# Exploring a minibinder for an ArsR family regulator

The target is an ArsR family transcriptional regulator from Maricaulaceae.

Target sequence: MNDHDAATRLSTLAHDVRLRVFRTVMSAGPAGMPASKIADAVEISRNNLSAHLNIFLQAGLMDVEPSGRQRIYRINLTAVSDTIGYLVADCCQGHPEVCDALGKHLRTSC

Starting binder: SSIEELRERAIRILREQIEEMERAGERGEIYRILRFLLEAVESGRFASPEEFAVAIALAEGLYEYWKAEASS

Every structure and outcome here is computed, with no affinity measurement behind it.

## I33F

Binder Ile33, in helix 2, rests against target Ser81 and Ile84. What happens with a larger phenylalanine?

Prediction: The modelled interaction gets weaker than that of the starting design, which remains the baseline. Phe33 keeps both partners, but binder Ala40, Leu58 and Glu60 lose packing contacts, so the ring may shift the fit.

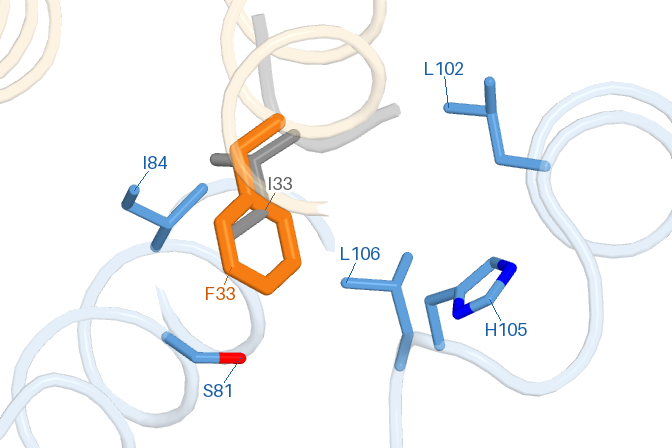
I33F near target Ser81 and Ile84, with the old side chain gray, the new one orange and target residues blue. The close-ups each come from a single predicted structure, whose polar contacts are dashed; only those that persist from model to model count as bonds in the text.

## E50V

Can valine replace binder Glu50, which meets target Ala14 from helix 3?

Prediction: Predicted affinity decreases sharply, and no reliable pose emerges. Valine's poor helix-forming tendency may contribute.

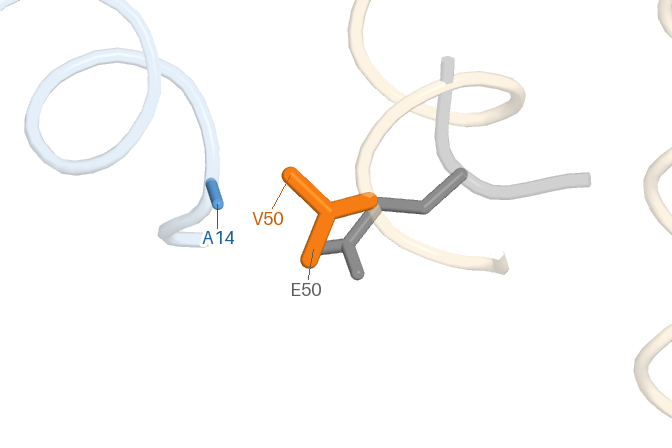
E50V beside target Ala14.

## E60F

Binder Glu60, in helix 3, lies against target Arg23 and forms a salt bridge with it. How does phenylalanine compare?

Prediction: The modelled interaction gets much weaker, with the binder's placement uncertain. Losing the charge pairing is a likely cause.

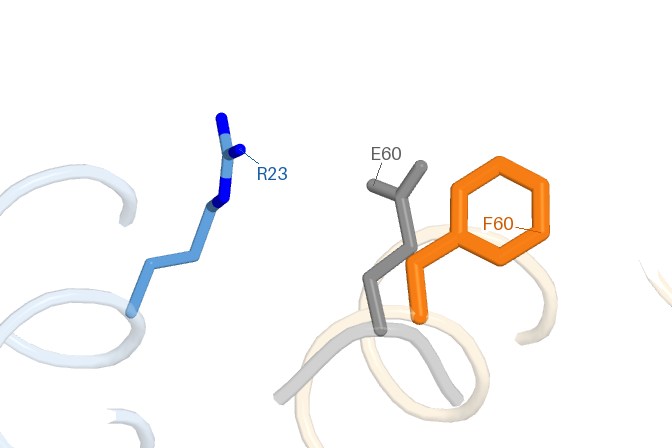
E60F beside target Arg23.

## A55E

Binder Ala55, in helix 3, has no consistent target contact. What does glutamate do here?

Prediction: Predicted affinity decreases greatly, leaving no dependable pose. A longer, charged side chain may be unwelcome near the target's nonpolar Ile84 and Leu87.

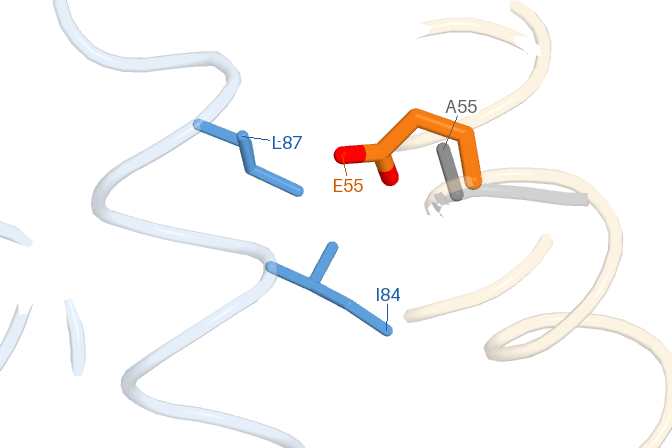
A55E laid onto the baseline pose, with target Ile84 and Leu87.

## E39M and S72Q

Neither binder Glu39, in helix 2, nor the terminal Ser72 steadily touches the target. What if they become methionine and glutamine?

Prediction: The modelled interaction gets much stronger, and this variant becomes the baseline. Met39 meets target Val88, Gln72 hydrogen-bonds to the backbone of target Ala28, and binder Ala57 reaches target Arg23. Methionine plausibly covers nonpolar surface while glutamine offers more reach than serine, but this variant cannot separate their effects.

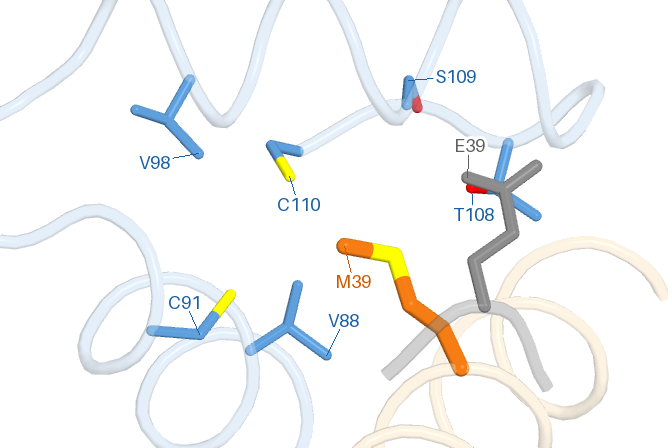
E39M near target Val88 and Cys91.

## E60D and L62K

In helix 3, binder Glu60 pairs with target Arg23, and binder Leu62 touches target Met26. What follows from aspartate and lysine, respectively?

Prediction: Predicted affinity decreases steeply, and the pose is unresolved. Aspartate may be too short for the salt bridge, or lysine may bring charge into a nonpolar patch.

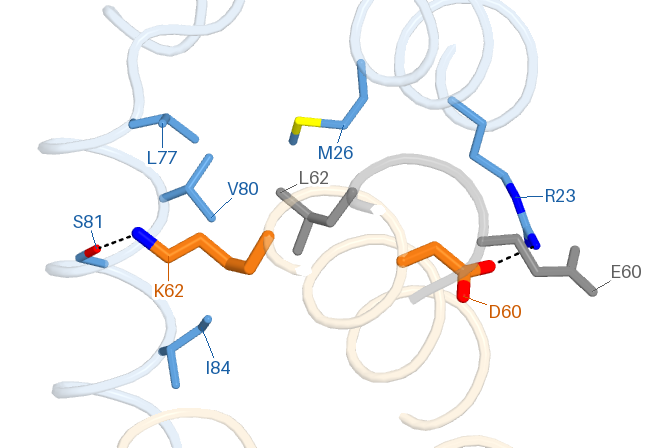
E60D and L62K with target Arg23, Met26 and Val80.

## A53M and L62M

Also in helix 3, binder Ala53 grazes target Leu19, while binder Leu62 contacts target Met26. How does methionine fare at both positions?

Prediction: The modelled interaction gets weaker. Met53 finds no steady partner, while Met62 keeps target Met26 and adds Leu77. These contacts do not readily explain the decline.

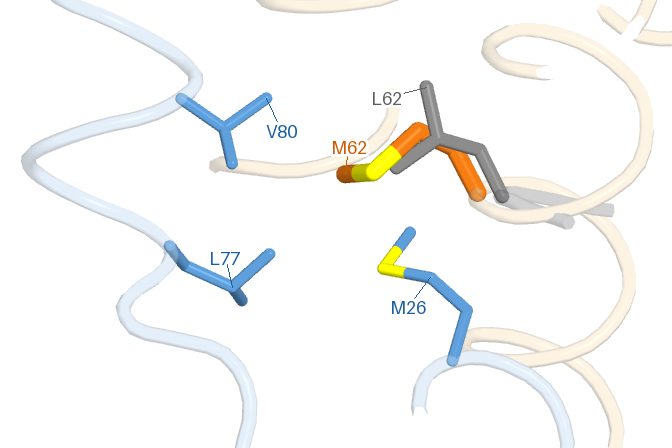
L62M with target Met26, Leu77 and Val80.

## L58I and E69L

Binder Leu58 and Glu69, both in helix 3, meet target Phe22 and Pro30, respectively. What if they become isoleucine and leucine?

Prediction: Predicted affinity decreases. Leu69 retains Pro30, but Ile58 only brushes Phe22 and its neighbours, and binder Gln72 loses its hydrogen bond. Isoleucine's branching close to the backbone may spoil the fit, though either substitution could be responsible.

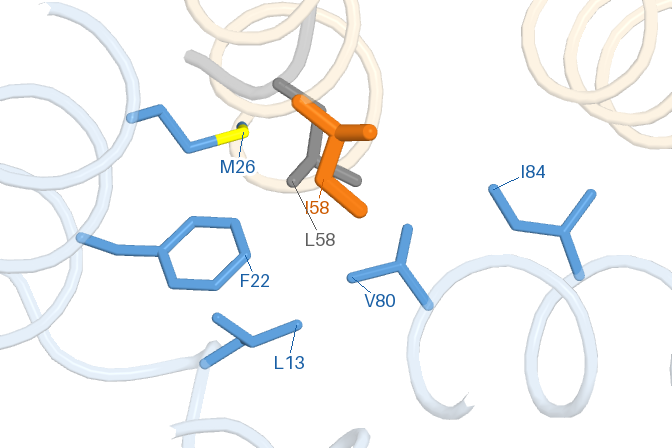
L58I among target Leu13, Phe22, Met26, Val80 and Ile84.

## E29D and R45Y

Binder Glu29, in helix 2, touches target Leu77. The binder's loop residue Arg45 contacts target Asp90 and hydrogen-bonds to the backbone of target Leu87. Can aspartate and tyrosine take their places?

Prediction: The modelled interaction gets far weaker, without a trustworthy pose. Tyrosine removes a positive charge beside Asp90 and aspartate shortens the reach toward Leu77; either might matter.

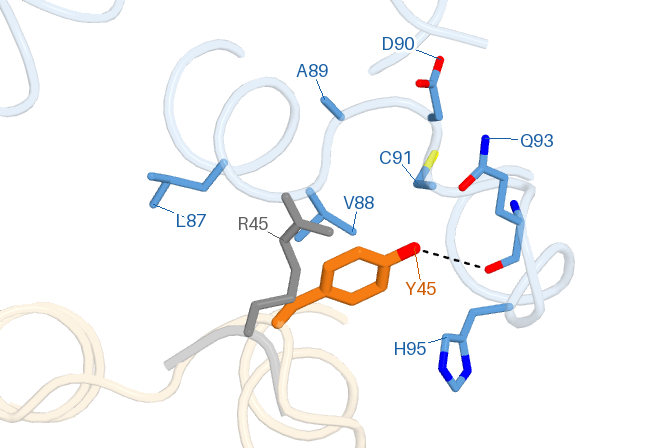
R45Y near target Leu87 and Asp90.

## E64A

Binder Glu64, in helix 3, lies against target Ser27. What does trimming it to alanine do?

Prediction: Predicted affinity decreases, although Ala64 still touches Ser27. The loss of negative charge near target Arg23 is one possible reason.

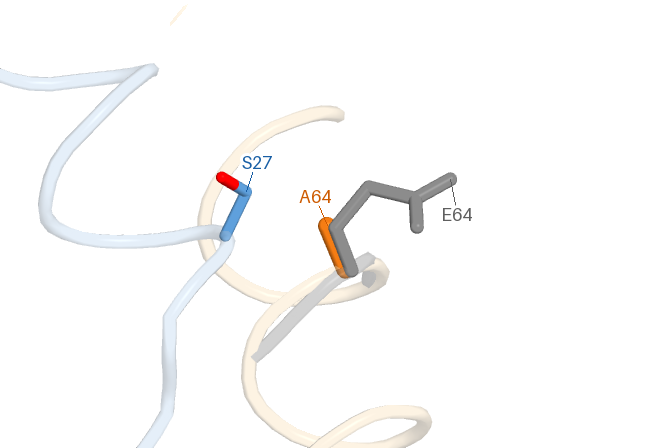
E64A beside target Ser27.

## A57E and Y65R

In helix 3, binder Ala57 meets target Leu19 and Arg23, while binder Tyr65 spans target Met26, Gly29, Pro30 and Leu77. How do glutamate and arginine compare?

Prediction: There is a large decrease in predicted affinity, and the binder cannot be reliably placed. Both substitutions put charge by nonpolar surface, which is probably costly, as may be losing the ring.

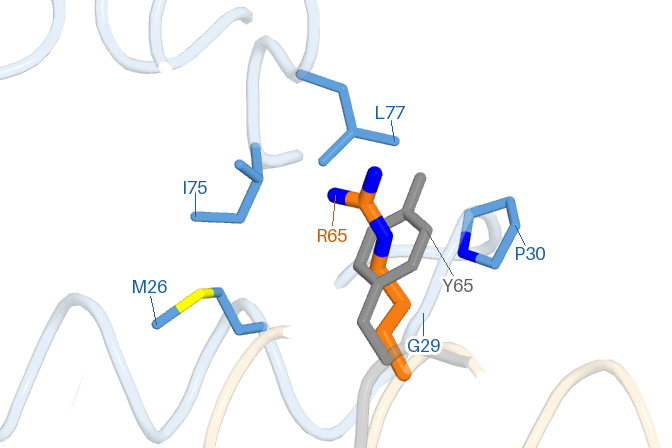
Y65R laid onto the baseline pose, with target Met26, Pro30 and Leu77.

## A10V

Binder Ala10, in helix 1, has no steady target partner. Does valine make a difference?

Prediction: Predicted affinity increases, making this variant the baseline. Val10 also lacks a partner, and binder Ala57 loses target Arg23, so the contacts leave the gain unexplained.

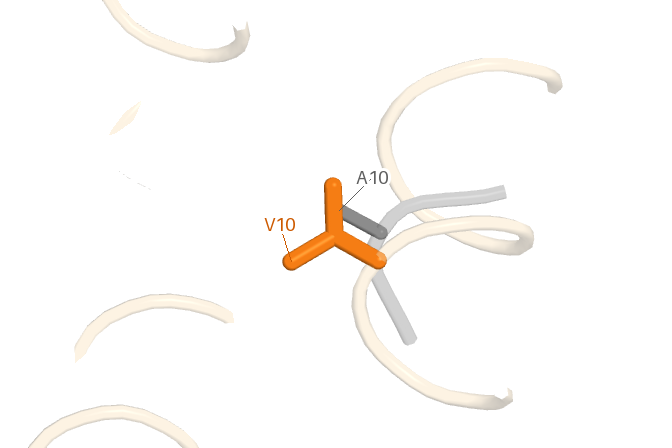
A10V, with no target residue close enough to draw.

## F36L

Binder Phe36, in helix 2, skims target Ile84 and Val88. What happens with leucine?

Prediction: The modelled interaction gets stronger, and Leu36 joins the baseline. It lightly touches target Ser81, Ile84 and Val88, and may fit this space more easily than a rigid ring.

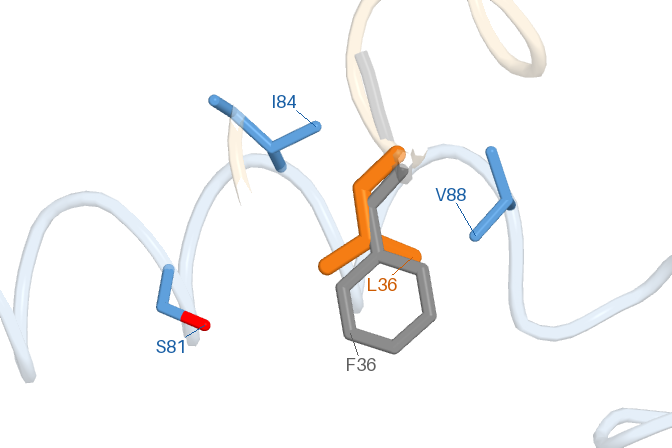
F36L with target Ser81, Ile84 and Val88.

## E29R and E60L

Binder Glu29 contacts target Leu77, and binder Glu60 pairs with target Arg23. What if they become arginine and leucine?

Prediction: Predicted affinity decreases sharply. Arg29 keeps Leu77 and hydrogen-bonds to target Thr78, while Leu60 touches Arg23 without a salt bridge. Packing grows elsewhere, notably at target Ile84, but binder Met39 loses target Val88. The missing salt bridge is a plausible cause, consistent with the other Glu60 variants, though it is not isolated here.

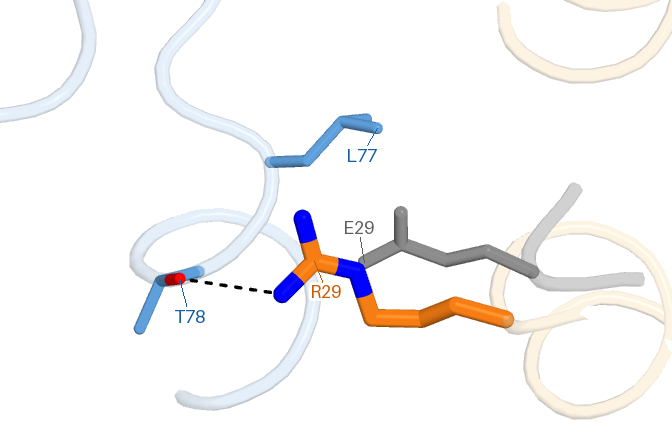
E29R with target Leu77 and Thr78.

## F46I

Binder Phe46, in the loop before helix 3, leans on target Leu87. Does isoleucine change anything?

Prediction: Predicted affinity stays about level, so the baseline keeps Phe46. Ile46 still meets Leu87, suggesting that a ring is optional. Binder Leu58 gains target Met26, while binder Gln72 loses a hydrogen bond to target Ala31.

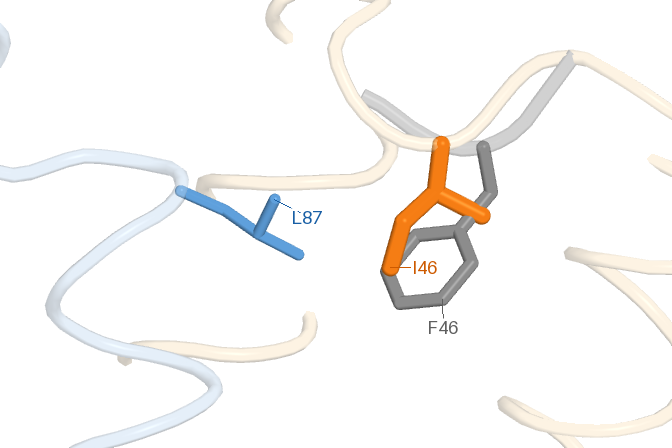
F46I beside target Leu87.

## Q72S

Binder Gln72 hydrogen-bonds to the target backbone at Ala28 and Ala31. What does restoring serine do?

Prediction: The modelled interaction is essentially unchanged, and Gln72 stays. Ser72 loses these bonds, which may be worth little at an exposed chain end. This points to E39M as the likelier source of the earlier joint gain.

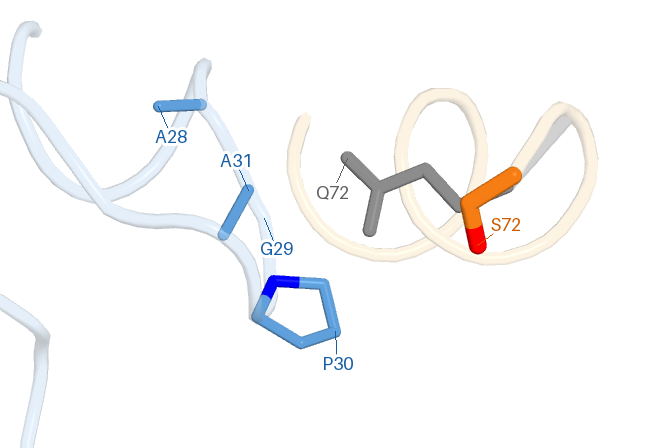
Q72S near target Ala28 and Ala31.

## V10A

Binder Val10 still makes no steady target contact. What if it returns to alanine?

Prediction: Predicted affinity hardly moves, and the baseline retains Val10. Ala10 has no partner either, so valine's earlier advantage may be fragile or depend on the surrounding sequence.

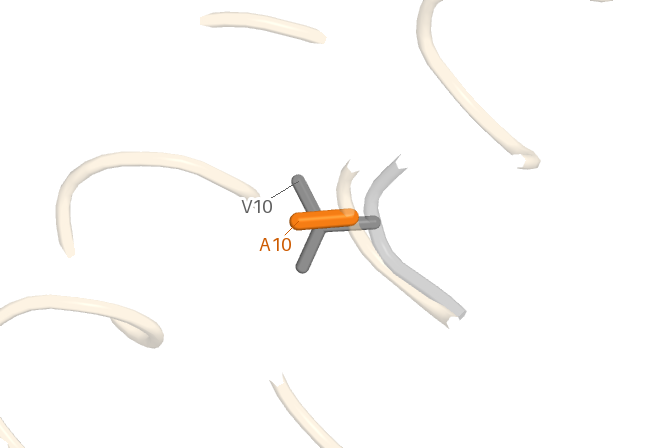
V10A, with no target residue within drawing range.

## M21L

Binder Met21, in helix 1, has no lasting contact with the target. How does leucine fare?

Prediction: The modelled interaction is about as strong as before, and Met21 remains. Leu21 also lacks a target partner, probably making this a conservative swap outside the interface.

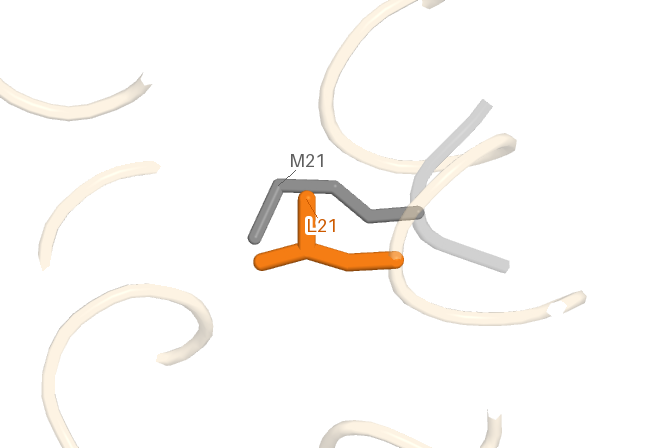
M21L, with no target residue near enough to show.

## L36Y

Binder Leu36 lightly contacts target Ser81, Ile84 and Val88. What does tyrosine bring?

Prediction: Predicted affinity decreases, so Leu36 stays. Tyr36 grazes the same residues. Since phenylalanine also trails leucine, aromatic bulk seems a poorer fit here.

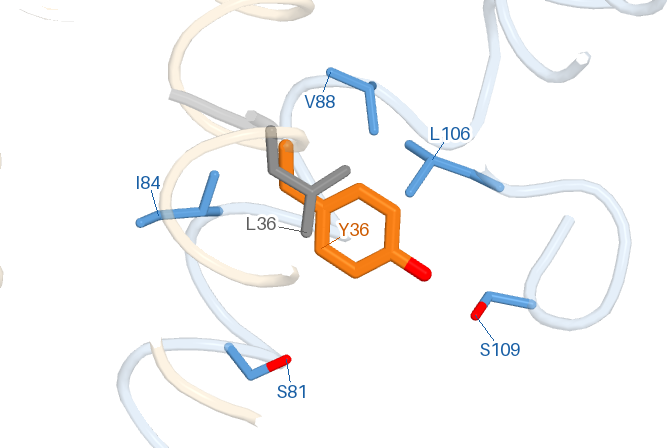
L36Y with target Ser81, Ile84 and Val88.

## The resulting design and the target's preferences

The best design carries A10V, F36L, E39M and S72Q, and its predicted affinity is far higher than that of the starting binder.

Final binder: SSIEELRERVIRILREQIEEMERAGERGEIYRILRLLLMAVESGRFASPEEFAVAIALAEGLYEYWKAEASQ

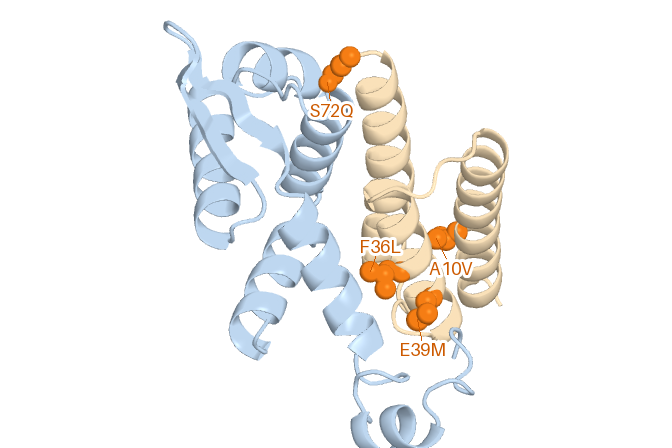
The final complex, with the target pale blue, the binder pale orange and side chains that differ from the start as orange spheres.

The predictions favor a largely nonpolar face built from binder helices 2 and 3. In helix 3, Val54, Ala57, Leu58 and Leu62 cover target Leu13, Leu19, Phe22 and Met26, while binder Tyr65 lays its ring against target Pro30 and Leu77. In helix 2, Ile33, Leu37 and Met39 follow the target from Leu77 to Val88. Aliphatic side chains fare better than rings at binder positions 33 and 36, whereas either kind serves at 46.

Among polar contacts, the predictions favor keeping binder Glu60 and Glu64, which both form salt bridges with target Arg23 in the final model, and probably binder Arg45, which pairs with target Asp90. The hydrogen bonds of binder Gln72 appear dispensable.

The predictions argue against replacing binder Glu60, or placing valine at 50 or glutamate at 55. Charge at binder positions 57, 62 and 65 also looks risky, although that evidence comes only from paired substitutions.